# Tuning a minibinder against snake dihydrofolate reductase

The target is dihydrofolate reductase from a snake (Serpentes), the enzyme that reduces dihydrofolate to tetrahydrofolate.

Target sequence: MVASLYSIVAVCNNMGIGKDGKLPWPPLRNEYKHFQKMTMTTKEEGKQNVVIMGRKTWFSIPEKHRPLKNRINIVLSKELKDVPEGAHYLANSLEEALDHLETPEMKRKVDKVWIVGGSSIYKEAMERPIHHQLFVTRIMHDFESDTFFPEIDLKKYRLLPNYTGIPVDIQEENGIQYKFEVYENII

The starting design is a helical minibinder of 68 residues: MNIILKFFDEALSEGDDSEVIKMHLPYLLDHIDPELLAELRERYKDNPLFQEFYEEFVRLKAERDANQ

Folding the sequences together gives this model.
Amino acid sequence: MVASLYSIVAVCNNMGIGKDGKLPWPPLRNEYKHFQKMTMTTKEEGKQNVVIMGRKTWFSIPEKHRPLKNRINIVLSKELKDVPEGAHYLANSLEEALDHLETPEMKRKVDKVWIVGGSSIYKEAMERPIHHQLFVTRIMHDFESDTFFPEIDLKKYRLLPNYTGIPVDIQEENGIQYKFEVYENII
Amino acid sequence: MNIILKFFDEALSEGDDSEVIKMHLPYLLDHIDPELLAELRERYKDNPLFQEFYEEFVRLKAERDANQ
């Protein structure tokens, strides 16, 4: 069993995470750099982090920037027959992906396991009895959305008062305010 | 200042990598009109990272237009 899961997401006021396969808000350059930093930073020298995503999330990444570099990219799909060009592994389910990560070869290579979307993958990960931290950027504005982050059950997840290396103050870019939160499940 | 001009001013001056810029292509494809594109090209014509973006932008714009 993978020891810990990490999820990372940006949500606007109505828990929106997407609109027409794109982000609902204008560019938040530093918010993206936060995503990049968190998903790439490892604790152990010589290892890489994994990013796990659904098929729709994979294809939302501009083609010439797939895979997300310096990270092992795993795509979840029951529909795809073969590993998409550029991806490192195709699994039919989150369970299969996590089992693959328990192989001796993967355990030597992998540090953190990040869930990066979409909605159904976040939901499945949040329901598993595995230690899990949710890195949630709260975009403090309304934006039209057609895709949403699952409800965070506060009986199972607690908001941490702070997290090393993450600012506690409200950030602002392009007239848009946002803040970083970290939730951790109570096991 | 236009938020897209600000985006490029900051990204290029700070030396952001191509991932930071290209992950915003879906937004940029929707919001850069021909006049703004001409202004961006004039401002950043000698910047290699902008040229890389520009080549990808033109390719994706043509693909999107062909699929409509």

The site on the target includes a helix bearing Arg29, Tyr32, Lys33 and Gln36. Surrounding loops add nonpolar surface at Pro26, Pro27, Ile61 and Pro62, along with His65 and the positively charged Lys22, Lys64, Lys69 and Arg71. The binder meets this site with helices 1 and 2, the loop between them, and part of helix 4.

All structures and binding changes here come from a computational model judging predicted interfaces, and none is measured. Each mutant is built from and compared with the reference, meaning the best design so far, which is initially the starting design.

## 1. E19Q/Y27F

E19Q/Y27F, applied to the starting design, yields a far looser predicted binder. In the reference, Glu19 on binder helix 2 forms a salt bridge with target Arg71 and both rests against and hydrogen-bonds to target Tyr32. Binder Tyr27 lies against target Pro26 and Pro27.

The mutant cannot be placed reliably on the target. It gives up a charge and a hydroxyl together, so neither loss can be singled out.

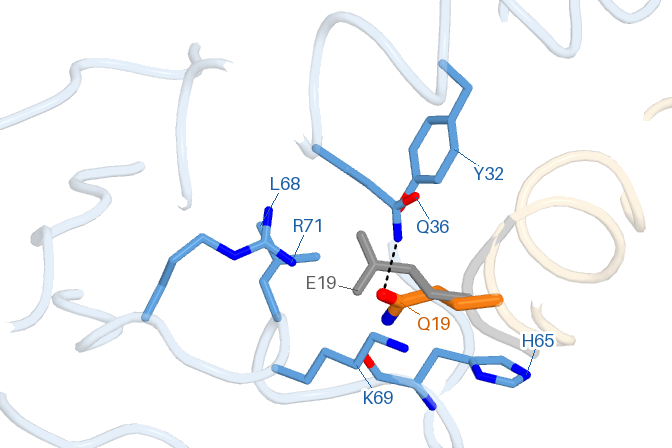
E19Q near target Tyr32 and Arg71, with the old side chain in gray, the new one in orange and target residues in blue. These views use one predicted model apiece and draw its polar contacts as dashes; the text goes by what most predictions agree on, which may be fewer bonds.

## 2. A11W/H24F

The A11W/H24F mutant is expected to bind much less avidly than the reference. Binder Ala11, on helix 1, only grazes target Arg29, while binder His24, on helix 2, sits against target Pro27 and Tyr32. No trustworthy arrangement emerges after the edits. The bulk of tryptophan or the loss of histidine's polar ring could each be responsible.

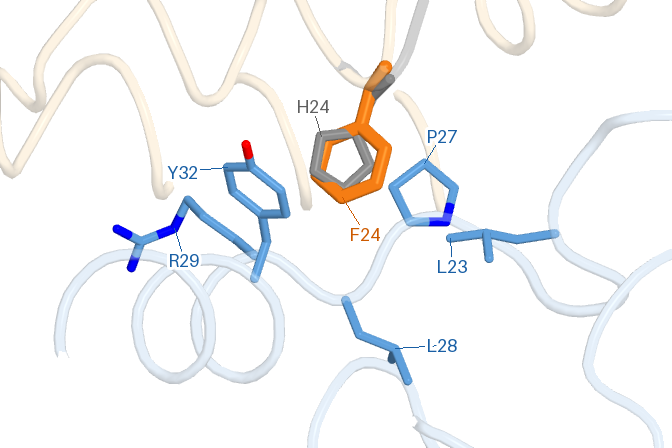
H24F with target Pro27, Arg29 and Tyr32.

## 3. H24Y

H24Y weakens predicted affinity for the target. Binder Tyr24 keeps the contact with target Pro27, reaches target Leu23 and Leu28, and hydrogen-bonds to the latter's backbone. However, it leaves target Tyr32, and binder Val20 loses touch with target Arg29. The new contacts apparently do not repay what the larger ring disturbs.

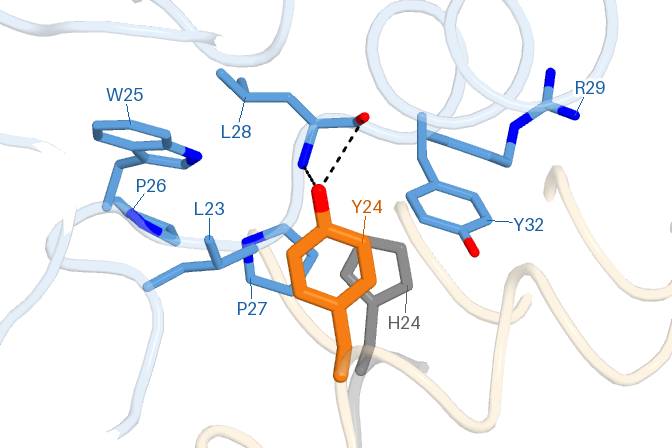
H24Y among target Leu23, Pro27, Leu28 and Tyr32.

## 4. E19N

As a result of E19N, much of the predicted affinity is lost, and the model finds no dependable binding mode. Asparagine is neutral and one carbon shorter than glutamate. It cannot form the salt bridge with target Arg71 and may also fall short of target Tyr32.

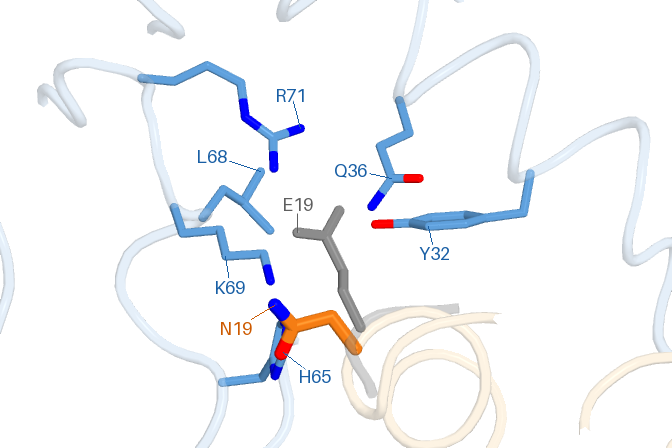
E19N laid onto the reference pose, beside target Tyr32 and Arg71.

## 5. E19H/K22F

Against the reference, the E19H/K22F mutant roughly ties on computed affinity. Binder His19 abandons target Tyr32 and Arg71 to lie against target His65 and Lys69. Binder Phe22 also settles on His65, which the original lysine only brushes. Binder Ser18 gains packing and a hydrogen bond with that same histidine, while binder Asp17 loses its hydrogen bond to target Gln36.

The contacts around target His65 plausibly offset the missing glutamate, although the two edits cannot be separated. Neither is carried forward.

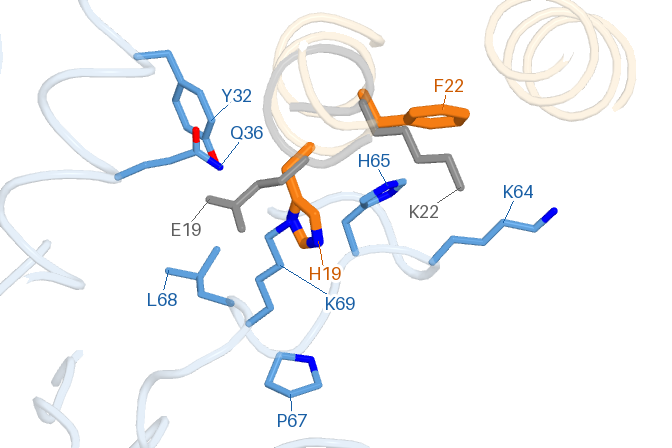
E19H/K22F with target Tyr32, His65 and Lys69.

## 6. E19A

What E19A does is sharply reduce predicted binding. Binder Ala19 makes only glancing contact with target Tyr32 and Gln36, and both the hydrogen bond and the salt bridge disappear. Alanine suits helices and is too small to crowd its neighbours, so the result suggests that glutamate's own interactions are valuable.

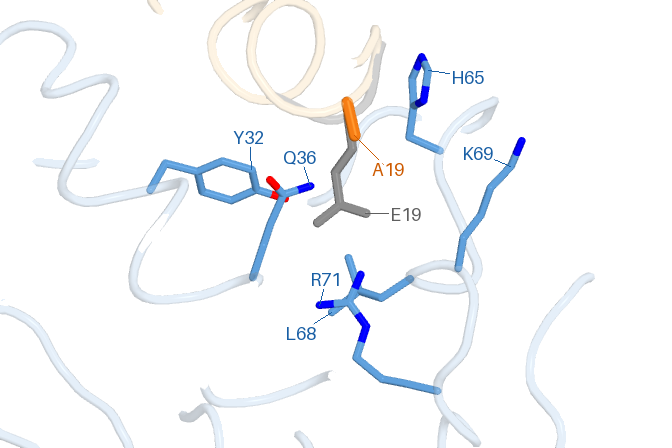
E19A near target Tyr32, Gln36 and Arg71.

## 7. E19L

E19L yields a far looser binder in the model, with no reliable placement on the target. Leucine offers bulk, but it cannot hydrogen-bond to target Tyr32 or pair with the charge of target Arg71. Nonpolar surface alone seems a poor substitute here.

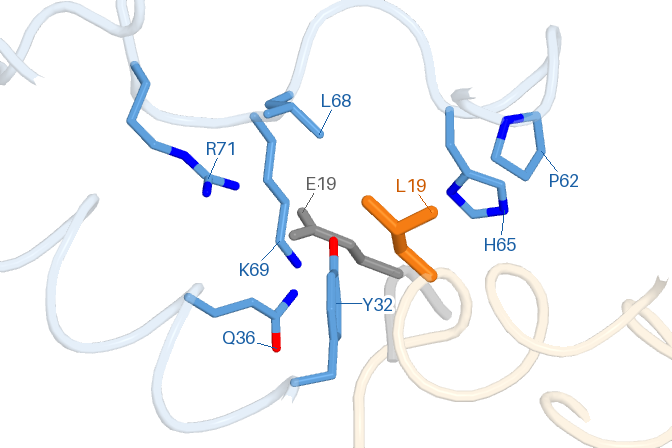
E19L beside target Tyr32, Leu68 and Arg71.

## 8. D17S

The D17S mutant is predicted to bind less avidly than the reference. Asp17, in the loop before binder helix 2, hydrogen-bonds to target Gln36 and forms a salt bridge with target Lys69. Serine preserves the hydrogen bond, and binder Ser18 adds one to target His65, but the salt bridge goes. The missing negative charge is the likely cost.

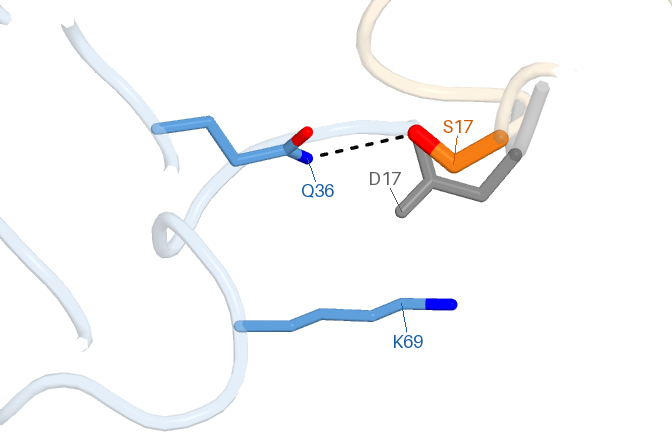
D17S with target Gln36 and Lys69.

## 9. Y27E

Y27E greatly weakens modelled affinity and leaves the binder's position uncertain. Aromatic rings stack well on prolines, which suits binder Tyr27 to target Pro26 and Pro27. Glutamate probably fails because it puts a charge on this nonpolar patch, even though the site as a whole is positive.

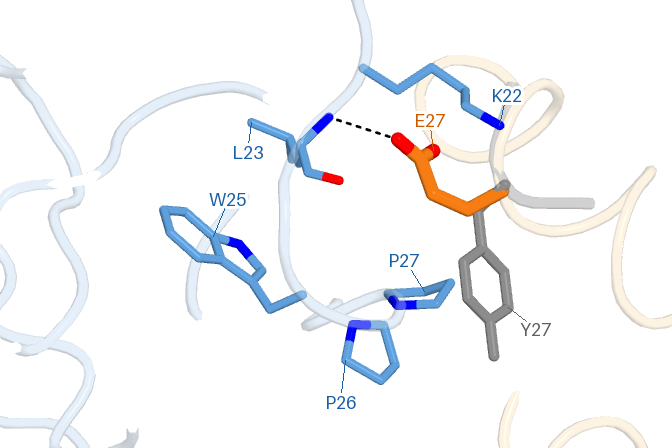
Y27E near target Lys22, Pro26 and Pro27.

## 10. H24W

As a result of H24W, predicted affinity falls. Binder Trp24 spreads over target Leu23, Trp25, Pro26, Pro27 and Leu28. As with tyrosine, the contact with target Tyr32 vanishes and binder Val20 parts from target Arg29. Both results suggest that histidine's compact fit is worth more than broad coverage of the loop.

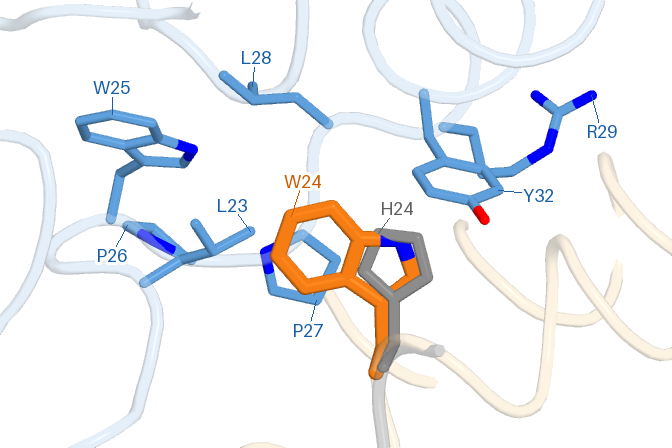
H24W among target Leu23, Trp25, Pro27, Leu28 and Tyr32.

## 11. E19D

Against the reference, the E19D mutant loses on predicted affinity. The shorter binder Asp19 pairs with target Lys69 and no longer engages target Tyr32 or Arg71. The setback is milder than with asparagine, alanine or leucine, which suggests that charge supplies part of glutamate's value and reach supplies another part.

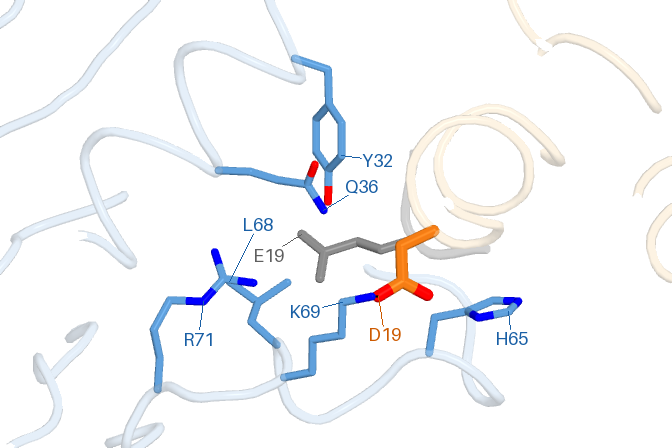
E19D with target Tyr32, Lys69 and Arg71.

## 12. V20P

The effect of V20P is a steep drop in computed binding. Val20, in binder helix 2, nestles against target Arg29, Tyr32 and Lys33. With proline there, the binder adopts a different pose and the residue makes no lasting contact. Proline lacks the backbone hydrogen used in helical hydrogen bonds, so it may distort the helix as well as remove valine's packing.

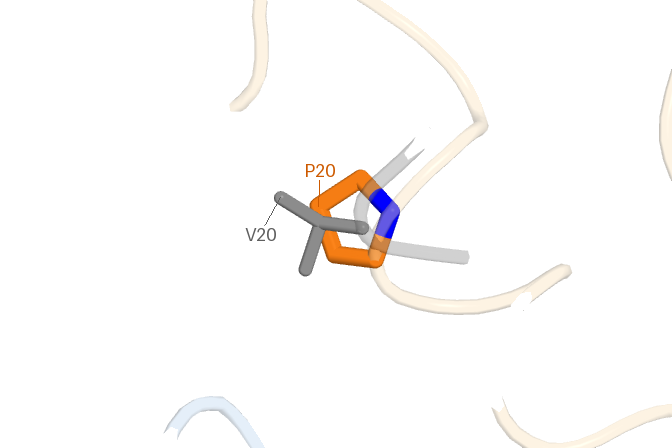
V20P, with the reference binder laid onto the mutant's pose and no target residue close enough to draw.

## 13. E10D/S18E

E10D/S18E yields a tighter predicted binder. On helix 1, binder Glu10 has a salt bridge with target Arg29, which the shorter Asp10 scarcely reaches. On helix 2, binder Ser18 has no consistent partner, whereas Glu18 leans on target His65.

An extra acid may suit this positive site, but neither edit is tested alone, so the credit belongs to the pair. This mutant replaces the starting design as the reference.

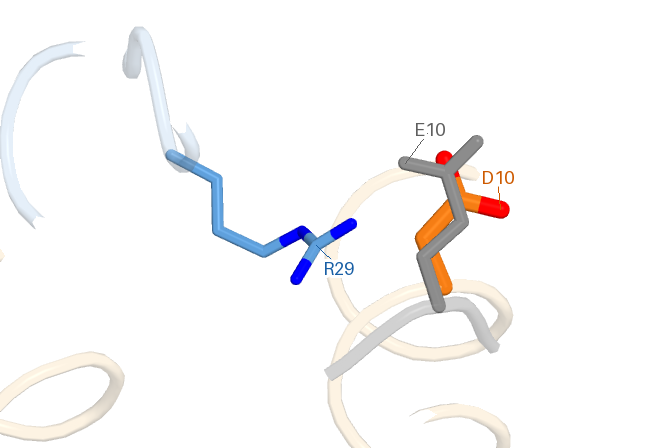
E10D beside target Arg29.

## 14. E56R

The E56R mutant is expected to bind far less avidly than the new reference. There, Glu56 on binder helix 4 rests against target Lys64 and hydrogen-bonds to target His65. With arginine, no convincing complex forms. Repulsion from target Lys64 is a likely cause, especially with binder Arg59 already close to it.

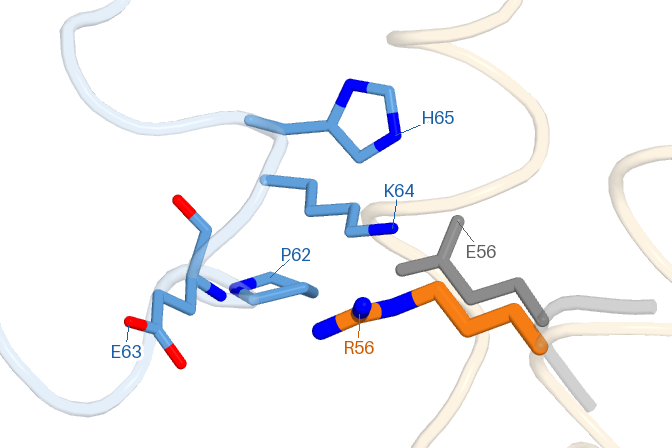
E56R near target Lys64 and His65.

## 15. E56D

E56D leaves predicted affinity about as it is. Binder Asp56 retains the contacts with target Lys64 and His65 and forms a salt bridge with that lysine, while binder Glu18 gains one with target Lys69. These additions bring no clear benefit, and either acid seems adequate. The reference keeps Glu56.

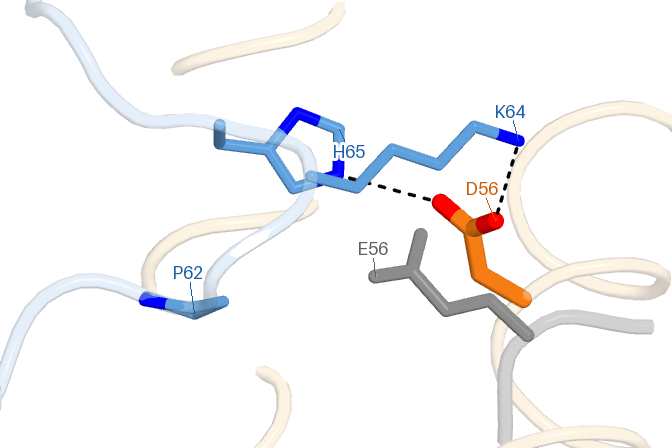
E56D with target Pro62, Lys64 and His65.

## 16. K22W

As a result of K22W, predicted affinity is gained. In the reference, binder Lys22 lies against target His65, and Trp22 keeps that packing while adding a hydrogen bond. Binder Asp17 now packs against target Gln36, and binder Glu19 hydrogen-bonds to it. Binder Arg59 also moves clear of the like charge on target Lys64. In exchange, binder Glu14 loses its salt bridge with target Lys33, and binder Glu56 its hydrogen bond to target His65.

Tryptophan's broad ring and hydrogen-bond donor plausibly make it a good partner for histidine, though the other shifts may contribute. K22W joins E10D/S18E in the reference.

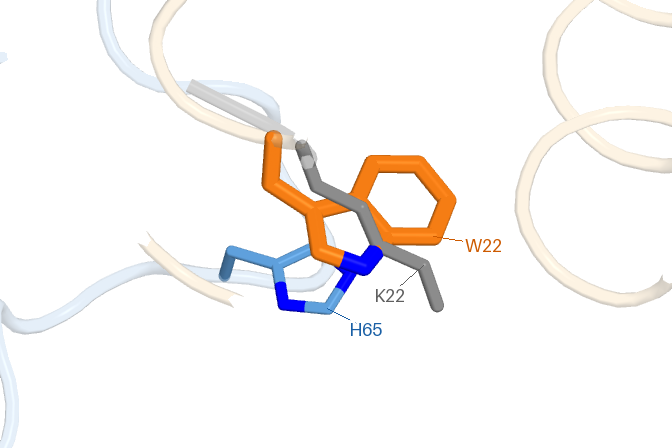
K22W beside target His65.

## 17. D10I/L25M

Against the reference, the D10I/L25M mutant loses on modelled affinity. Binder Asp10 now rests against target Arg29 in the reference, and Ile10 does so too, without the charge. Binder Leu25 sits on target Pro62, which Met25 only skims.

Binder Glu14 trades its salt bridge with target Arg29 for simple packing, and the recently gained contacts with target Gln36 disappear. New packing by binder Glu18 on target His65 and binder Trp22 on target Lys64 apparently does not compensate. Either edit could be at fault, and neither is kept.

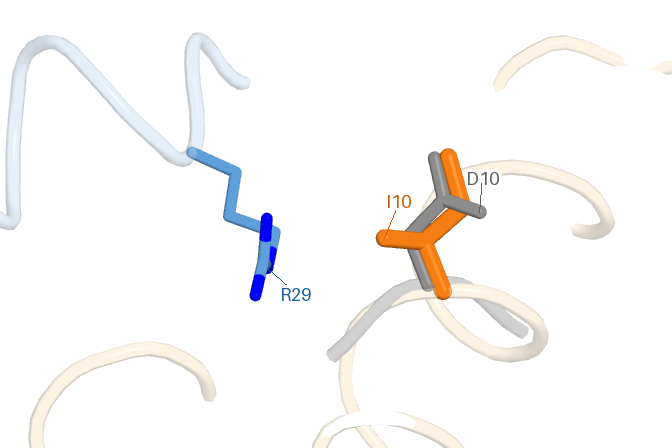
D10I beside target Arg29.

## 18. L28F

What L28F does is boost predicted binding. At this position on binder helix 2, leucine and phenylalanine alike make only marginal contact with target Pro27. Elsewhere, binder Glu14 regains its salt bridge with target Lys33, but binder Arg59 again approaches target Lys64. Binder Glu19 loses its hydrogen bond to target Gln36, and binder Asp30 stops packing against target Lys22 while keeping their salt bridge.

These contacts do not explain the gain, though the larger ring might improve packing within the binder. The edit is carried forward.

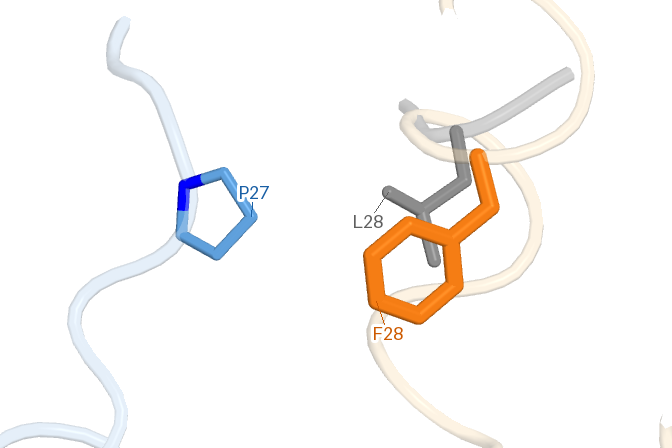
L28F near target Pro27.

## What this target wants from a binder

The best design overall carries E10D/S18E/K22W/L28F. It is predicted to bind far better than the starting design, and its interface is modelled with confidence.

Final sequence: MNIILKFFDDALSEGDDEEVIWMHLPYFLDHIDPELLAELRERYKDNPLFQEFYEEFVRLKAERDANQ

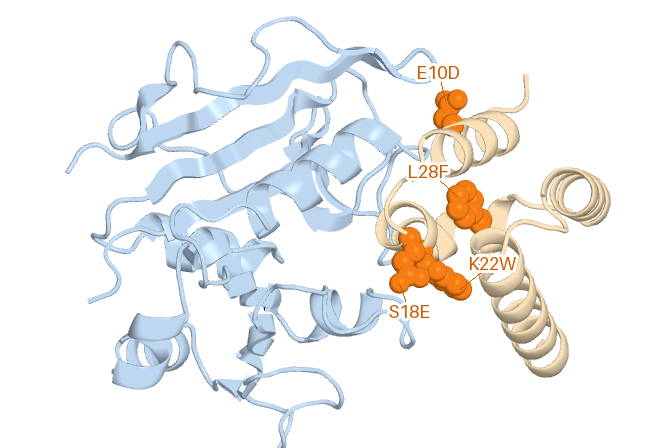
The whole final complex, with the target in pale blue, the binder in pale orange and the side chains that differ from the start as orange spheres.

The predictions favor an interface centred on binder helix 2. Position 19 prefers glutamate, which reaches target Tyr32 and Arg71, and its only tolerated replacement is histidine accompanied by K22F. Binder Val20 and the compact His24 sit against target Tyr32, as does the untested Met23. An aromatic ring suits the target's Pro26 and Pro27, which binder Tyr27 covers, and tryptophan at binder position 22 suits target His65. Phenylalanine at binder position 28 helps with little direct contact.

Around that centre, the predictions favor acids facing the target's positive residues: binder Asp17 for target Lys69, and either glutamate or aspartate at binder position 56 for target Lys64. Binder Glu14, Asp16 and Asp30 also form salt bridges but are untested, and binder Asp10 and Glu18 are supported only as a pair.

On the binder, the predictions argue against shortening or neutralizing Glu19 on its own, removing the charge at 17, placing proline at 20, enlarging the ring at 24, putting an acid at 27, reversing the charge at 56, and combining D10I with L25M.